# Editing a minibinder against the ribonuclease P protein

The target is the protein component of ribonuclease P from Pseudomonadota, part of the enzyme that trims the 5′ ends of precursor tRNAs.

Target sequence: MPFQSAQRLRHKSEFDRVYREARRCGDAYFAIASCNTGRAFPRLGLSIAGRIVGNAVRRNRIKRLIRESFRQHQHELPPVDIVVNARSGARTADNAAIVRSLEKHWRTVIKQCASS

Starting binder, 73 residues: QSAIEEILELLKEPINNDAYYSMRMLLFGVEEEMSLKDLLELTKEIAPENYDVVKEIVDFYKEIKRREEERNQ

Computed backbone of the complex, before any changes:
């Protein structure tokens, strides 16, 4: 299923709510915040600072990898709002390392939501 | 690279939305390295144009930590 416009967090208020209510996880590549919603589907917001990951080209590559991984796993994810920040480890990581980290974090988000 | 090193990198230019939310997550690692008071004083010294935004981020962090503390009691 394609990644749709409705599955994106865009507004400051949406990001603020996630950060206020979130469960958090992370590693050297990413910091992840997620919170439950009343929706029927997961949503993704990205906050990728160019100074952390190096430049606009690297920033766009990392955003594409996150979106593609989210799209591939969206049917396994609970109906949470998720925000992904990149850490400096992502700057020099190869695609395989990035993808493995994201897959680990999707599993963590699933476990965190299943707690009730 | 430590949370402080990443914050210092972000402070080299005006804080945009991506940097803002990156810093909100980074603060959860900062207190192991530096007090929030010292972070605010450093920001005032090296990046005064970012001081008000960083103070806002610190205030949000403190409120989140307060709510987490209440939930755990």
């Amino acid at each position: 299923m394609p990644f749709q416009s409705a599955q994106r967090l865009r507004h400051k208020s949406e990001f603020d709510r996630v950060y206020r209510e979130a469960r958090r996880c992370g590693d050297a590549y990413f910091a992840i915040a997620s919170c439950n919603t009343g929706r029927a589907f997961p949503r993704l917001g990205l906050s990728i600072a160019g100074r952390i990951v190096g430049n606009a080209v690297r920033r766009n590559r990392i955003k594409r990898l996150i979106r593609e991984s989210f799209r591939q796993h969206q049917h396994e994810l609970p109906p949470v709002d998720i925000v992904v920040n990149a850490r400096s480890g992502a700057r020099t990581a190869d695609n395989a390392a990035i993808v493995r980290s994201l897959e680990k974090h999707w599993r963590t988000v699933i476990k965190q939501c299943a707690s009730s | 690279q430590s949370a402080i090193e990443e914050i210092l990198e972000l402070l080299k230019e005006p804080i945009n939305n991506d940097a803002y939310y990156s810093m909100r997550m980074l603060l959860f690692g900062v207190e192991e390295e530096m007090s929030l008071k010292d972070l605010l004083e450093l920001t005032k010294e090296i990046a005064p144009e970012n001081y008000d935004v960083v103070k806002e981020i610190v205030d949000f962090y403190k409120e989140i930590k307060r709510r987490e503390e209440e939930r755990n009691q």

The target site is rich in arginine, including R20, R24, R51, R59 and R87, but also offers acidic D16 and nonpolar surface at F15, Y19, A31 and I52. All structures and binding effects described here are computed, not measured. Each variant is made from the running best and compared with it.

## R24L

Binder R24, in helix 2, forms a salt bridge with target D16. Replacing it with leucine gives a large predicted gain, and this variant becomes the running best. The leucine rests against target Y19, while binder F60 gains contact with target D16 and R20. Removing a positive charge near so basic a surface may matter more than the leucine's own packing.

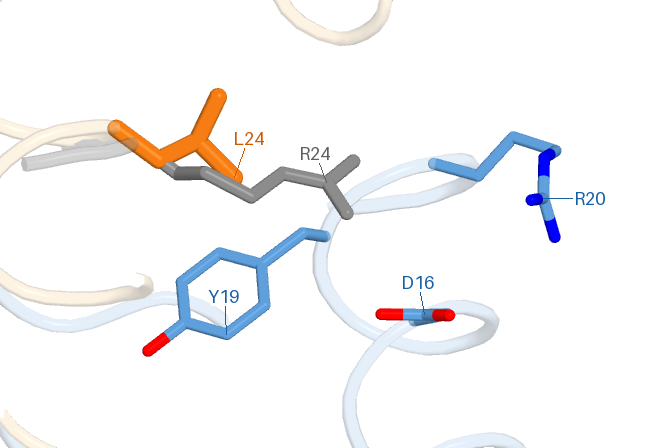
R24L with target D16, Y19 and R20, showing the old side chain in gray, the new one in orange and target residues in blue. Throughout, dashed lines are the polar contacts of just the one model drawn; only those that persist from model to model count as bonds in the text.

## A19S

Binder A19, in helix 2, only grazes target A49. With serine, predicted binding is essentially unchanged, and alanine stays. Serine makes the same marginal contact, so its hydroxyl probably has little to offer.

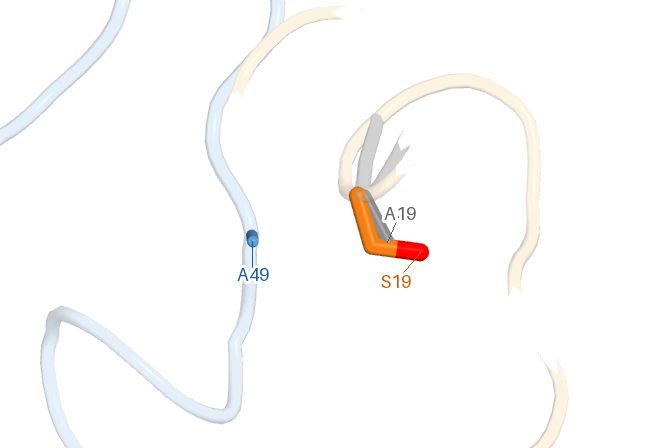
A19S beside target A49.

## F28E

Binder F28, in helix 2, lies against target R24. Glutamate is predicted to be harmful and is not kept. It scarcely reaches that arginine and forms no salt bridge, suggesting that a broad ring suits the spot better than an opposite charge. Contacts around target R51 also rearrange.

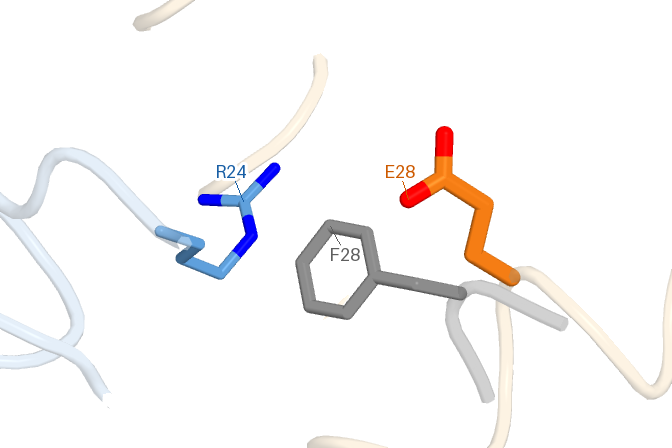
F28E beside target R24.

## I64E

In helix 4, binder I64 contacts target Y19 and R20. The glutamate variant is predicted to bind much more weakly and is dropped. It still touches R20 but leaves Y19, and binder E63 loses its salt bridge to R20. Giving up Y19 while bringing a charge into a packed position is a plausible cause.

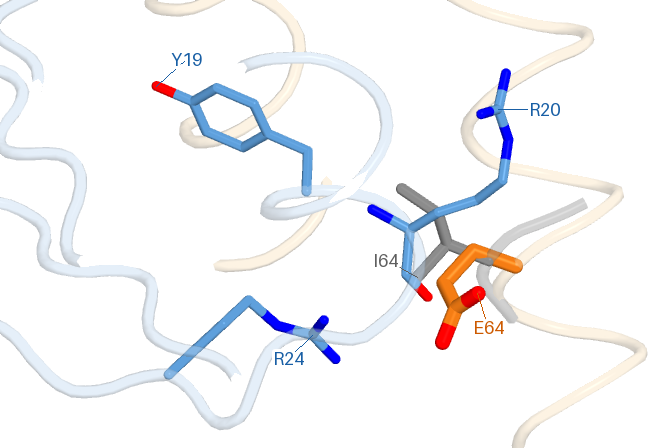
I64E with target Y19, R20 and R24.

## Q1M

The binder's first residue, Q1, touches and hydrogen-bonds to target S88. Methionine is predicted to be harmless but brings no advantage, so Q1 remains. Methionine also touches S88 and bonds to it through the backbone, which may make the glutamine amide dispensable.

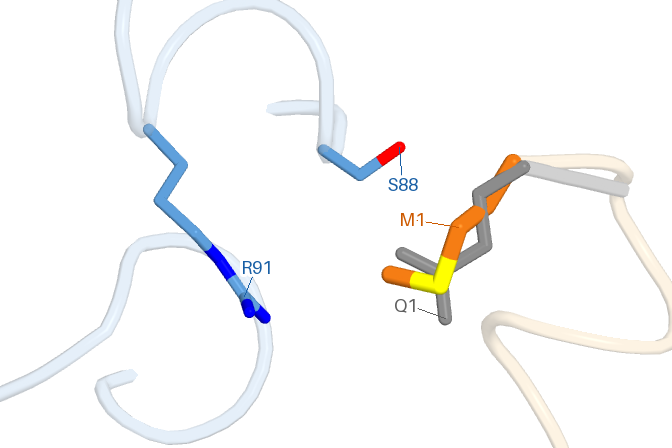
Q1M with target S88 and R91.

## E13W/Y20E/Y21D

Binder loop residue E13 forms a salt bridge with target R51. In helix 2, Y20 brushes target K12, while Y21 lies against target F15 and Y19 and hydrogen-bonds to D16 and the K12 backbone. Together the edits bring a large predicted loss and are discarded.

No reliable bound arrangement emerges, so new contacts cannot be described. Losing the ring and hydroxyl of binder Y21 is a reasonable suspect, though its effect is not isolated.

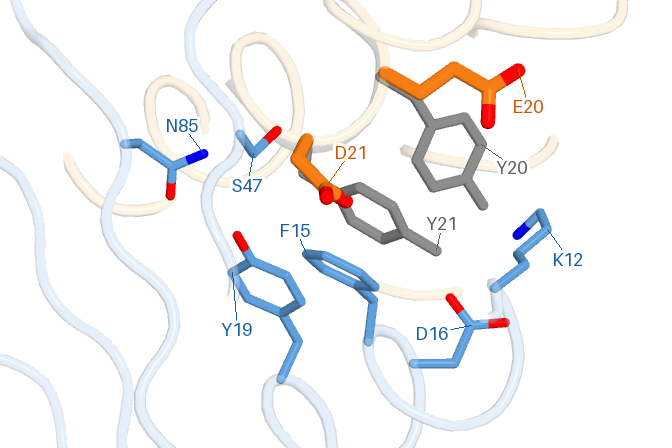
Y21D and Y20E, overlaid on the earlier design's pose, with target K12, F15, D16 and Y19.

## N17R/G29E/V30A

These helix 2 positions do little at the interface: N17 grazes target S47, and G29 and V30 have no consistent partner. The variant is predicted to bind more tightly and becomes the running best, with all three edits carried forward.

Binder R17 reaches target F15 and hydrogen-bonds to the backbone of target R10. Binder E29 forms a salt bridge with target R87, while A30 remains uninvolved. The longer side chains at 17 and 29 probably extend the interface, but their contributions cannot be separated.

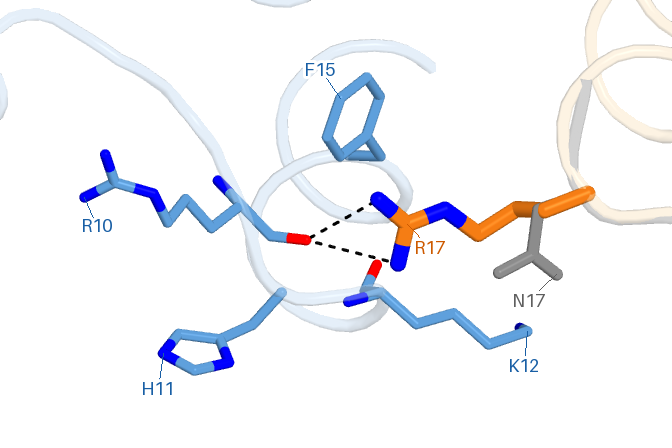
N17R with target R10, H11, K12 and F15.

## D18T/E29N/F60Y

Binder D18, in helix 2, sits against target S47, I48 and A49 and pairs with R59. Binder E29 pairs with target R87, and F60, in helix 4, touches target D16 and R20. Predicted binding is sharply reduced, and the running best stands.

Both salt bridges disappear, although binder Y60 adds hydrogen bonds to target D16. Neutral polar groups seem poor substitutes for acids facing these arginines, but the tyrosine may share the blame.

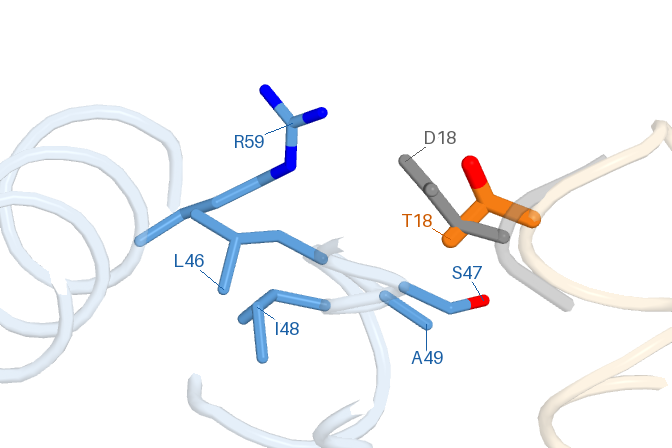
D18T with target S47, I48, A49 and R59.

## R17D/F60K/E68K

Binder R17 contacts target R10 and F15, F60 touches target D16 and R20, and E68, in helix 4, pairs with target R24. This variant underperforms badly in silico and is set aside.

Binder D17 loses the arginine's contacts, and K68 places a positive charge beside target R24. These changes, with the loss of the phenyl ring, probably outweigh a new salt bridge from binder K60 to target D16.

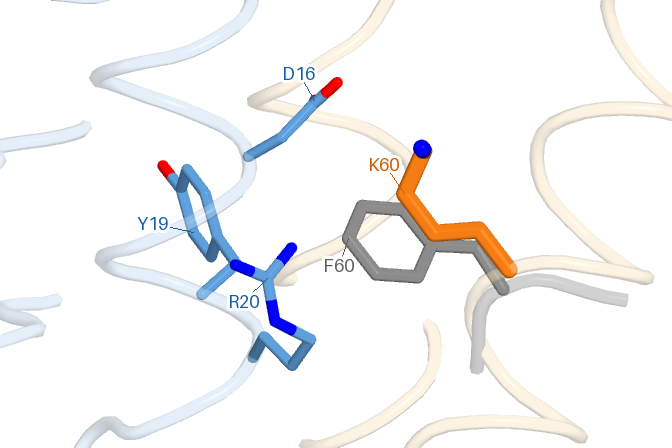
F60K with target D16, Y19 and R20.

## I64Y

Binder I64, against target Y19 and R20, now becomes aromatic. The result is a predicted loss, so the edit is not kept. Tyrosine hydrogen-bonds to target R24 and the A22 backbone but leaves Y19, and binder E29 and E63 lose their salt bridges. Its bulk may shift the interface enough to outweigh the new bonds.

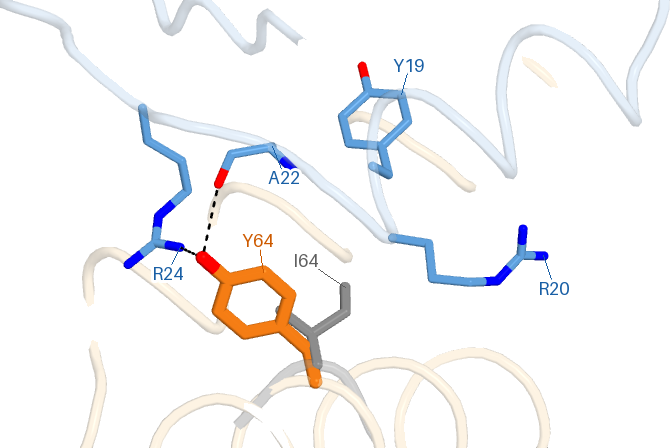
I64Y with target Y19, R20, A22 and R24.

## I64S

The same isoleucine, touching target Y19 and R20, is shortened to serine. Predicted binding is about the same, and I64 stays. Serine hydrogen-bonds to the Y19 backbone, and binder R67 gains a salt bridge with target E21, perhaps compensating for lost packing.

All three replacements break the bridge from binder E63 to target R20, so that cannot explain their differences. Keeping some contact with target Y19 fits the outcomes better.

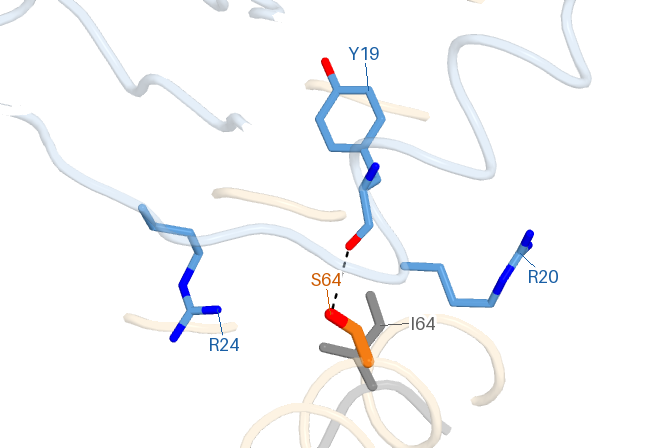
I64S with target Y19, R20 and R24.

## E13D/R17D/M25F

Binder E13 pairs with target R51, and R17 contacts target R10 and F15. Binder M25, in helix 2, nestles among target Y19, R24, A31 and A33. The combination is predicted to bind more weakly and is dropped.

Binder D13 keeps its salt bridge, but D17 only skims target S47, and F25 exchanges target Y19 and A33 for I32. Lost reach at 17 or a rigid ring replacing flexible methionine could be responsible.

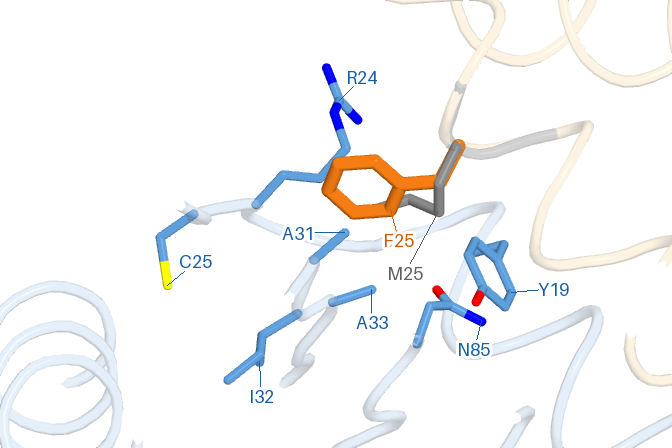
M25F with target Y19, R24, A31, I32 and A33.

## Q1H

In the running best, binder Q1 simply rests against target S88. Histidine leaves predicted binding about level and is not adopted. It makes only glancing contact with target R87 and S88, again suggesting that this terminus contributes little.

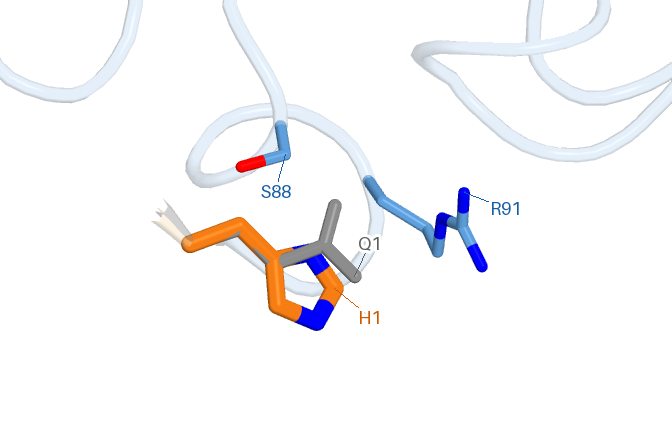
Q1H with target S88 and R91.

## M25I/L26D/F28E

Along binder helix 2, M25 contacts target Y19, R24, A31 and A33, L26 lies against target R87, and F28 against target R24. The variant underperforms in silico and is not carried forward.

Binder I25 keeps target Y19 and A31, but E28 has no lasting contact. Binder D26 gains a salt bridge to target R87 as binder E6 loses its own, so the added acid may merely displace another. F28E, already unfavorable alone, could account for the result.

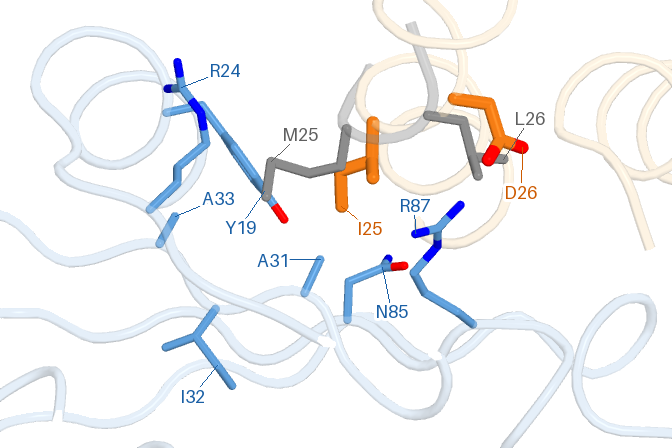
M25I and L26D with target Y19, R24, A31, N85 and R87.

## L24I

Binder L24, against target Y19, becomes its β-branched isomer. The edit is predicted to be neutral, and leucine remains. Isoleucine hardly meets Y19, supporting the inference that R24L helps mainly by removing arginine.

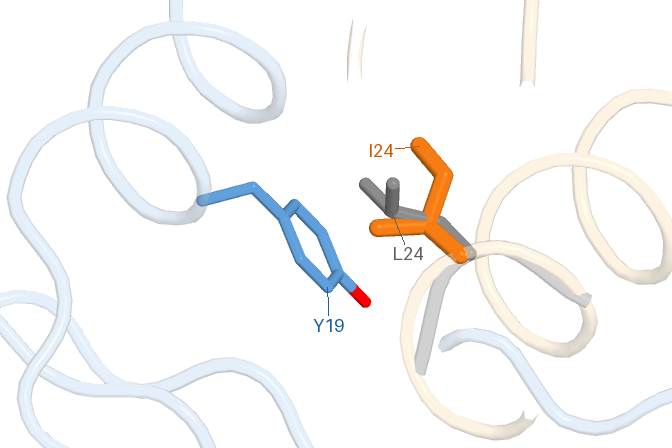
L24I beside target Y19.

## E6R/F60V/E63I

Binder E6, in helix 1, touches target I52, pairs with R87 and hydrogen-bonds to S88. In helix 4, F60 contacts target D16 and R20, and E63 pairs with that same arginine. A large predicted loss follows, and the edits are rejected.

Binder R6 loses the glutamate's polar bonds and sits near target R91, while V60 and I63 largely lose touch with the target. Charge repulsion and lost contacts probably combine.

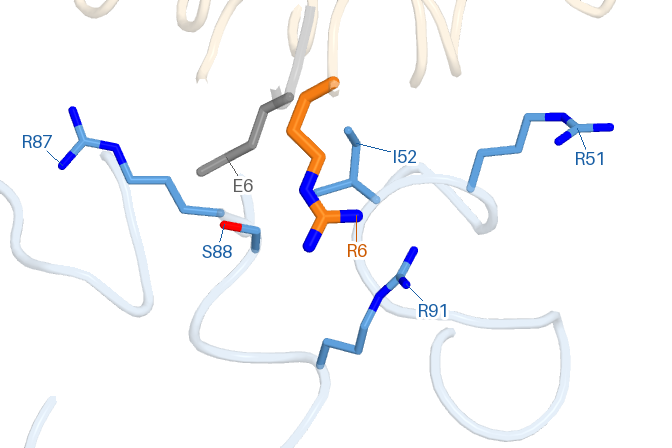
E6R with target I52, R87, S88 and R91.

## The final design

The overall best is R24L/N17R/G29E/V30A, which is predicted to bind much more tightly than the start, with a confidently modelled interface.

Final sequence: QSAIEEILELLKEPINRDAYYSMLMLLFEAEEEMSLKDLLELTKEIAPENYDVVKEIVDFYKEIKRREEERNQ

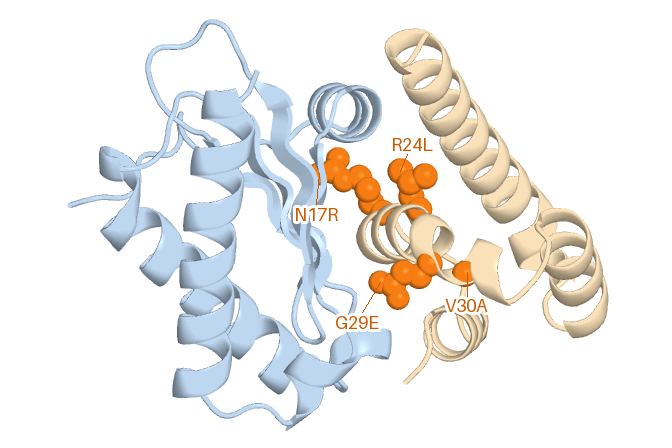
The final complex, with the target pale blue, the binder pale orange and side chains that differ from the start as orange spheres.

## What this target wants

The predictions favor a helix 2 that presents aromatic and nonpolar side chains, Y21, M25 and F28, to target F15, Y19, A31 and R24. At binder position 24, they prefer leucine or isoleucine to arginine. Around this center, they favor binder acids facing target arginines: E6 and E29 at R87, D18 at R59, and E68 at R24. Binder R17, reaching target F15, and F60, against target D16 and R20, also belong to the favored pattern. Of these positions, only 24 and 28 are tested alone, so the others are less certain.

Binder position 64 accepts isoleucine or serine, both touching target Y19, and positions 1 and 19 tolerate the edits tried. The predictions argue against glutamate or tyrosine at 64, against turning paired acids into bases, and against swapping a well-packed side chain for an acid just because an arginine is nearby.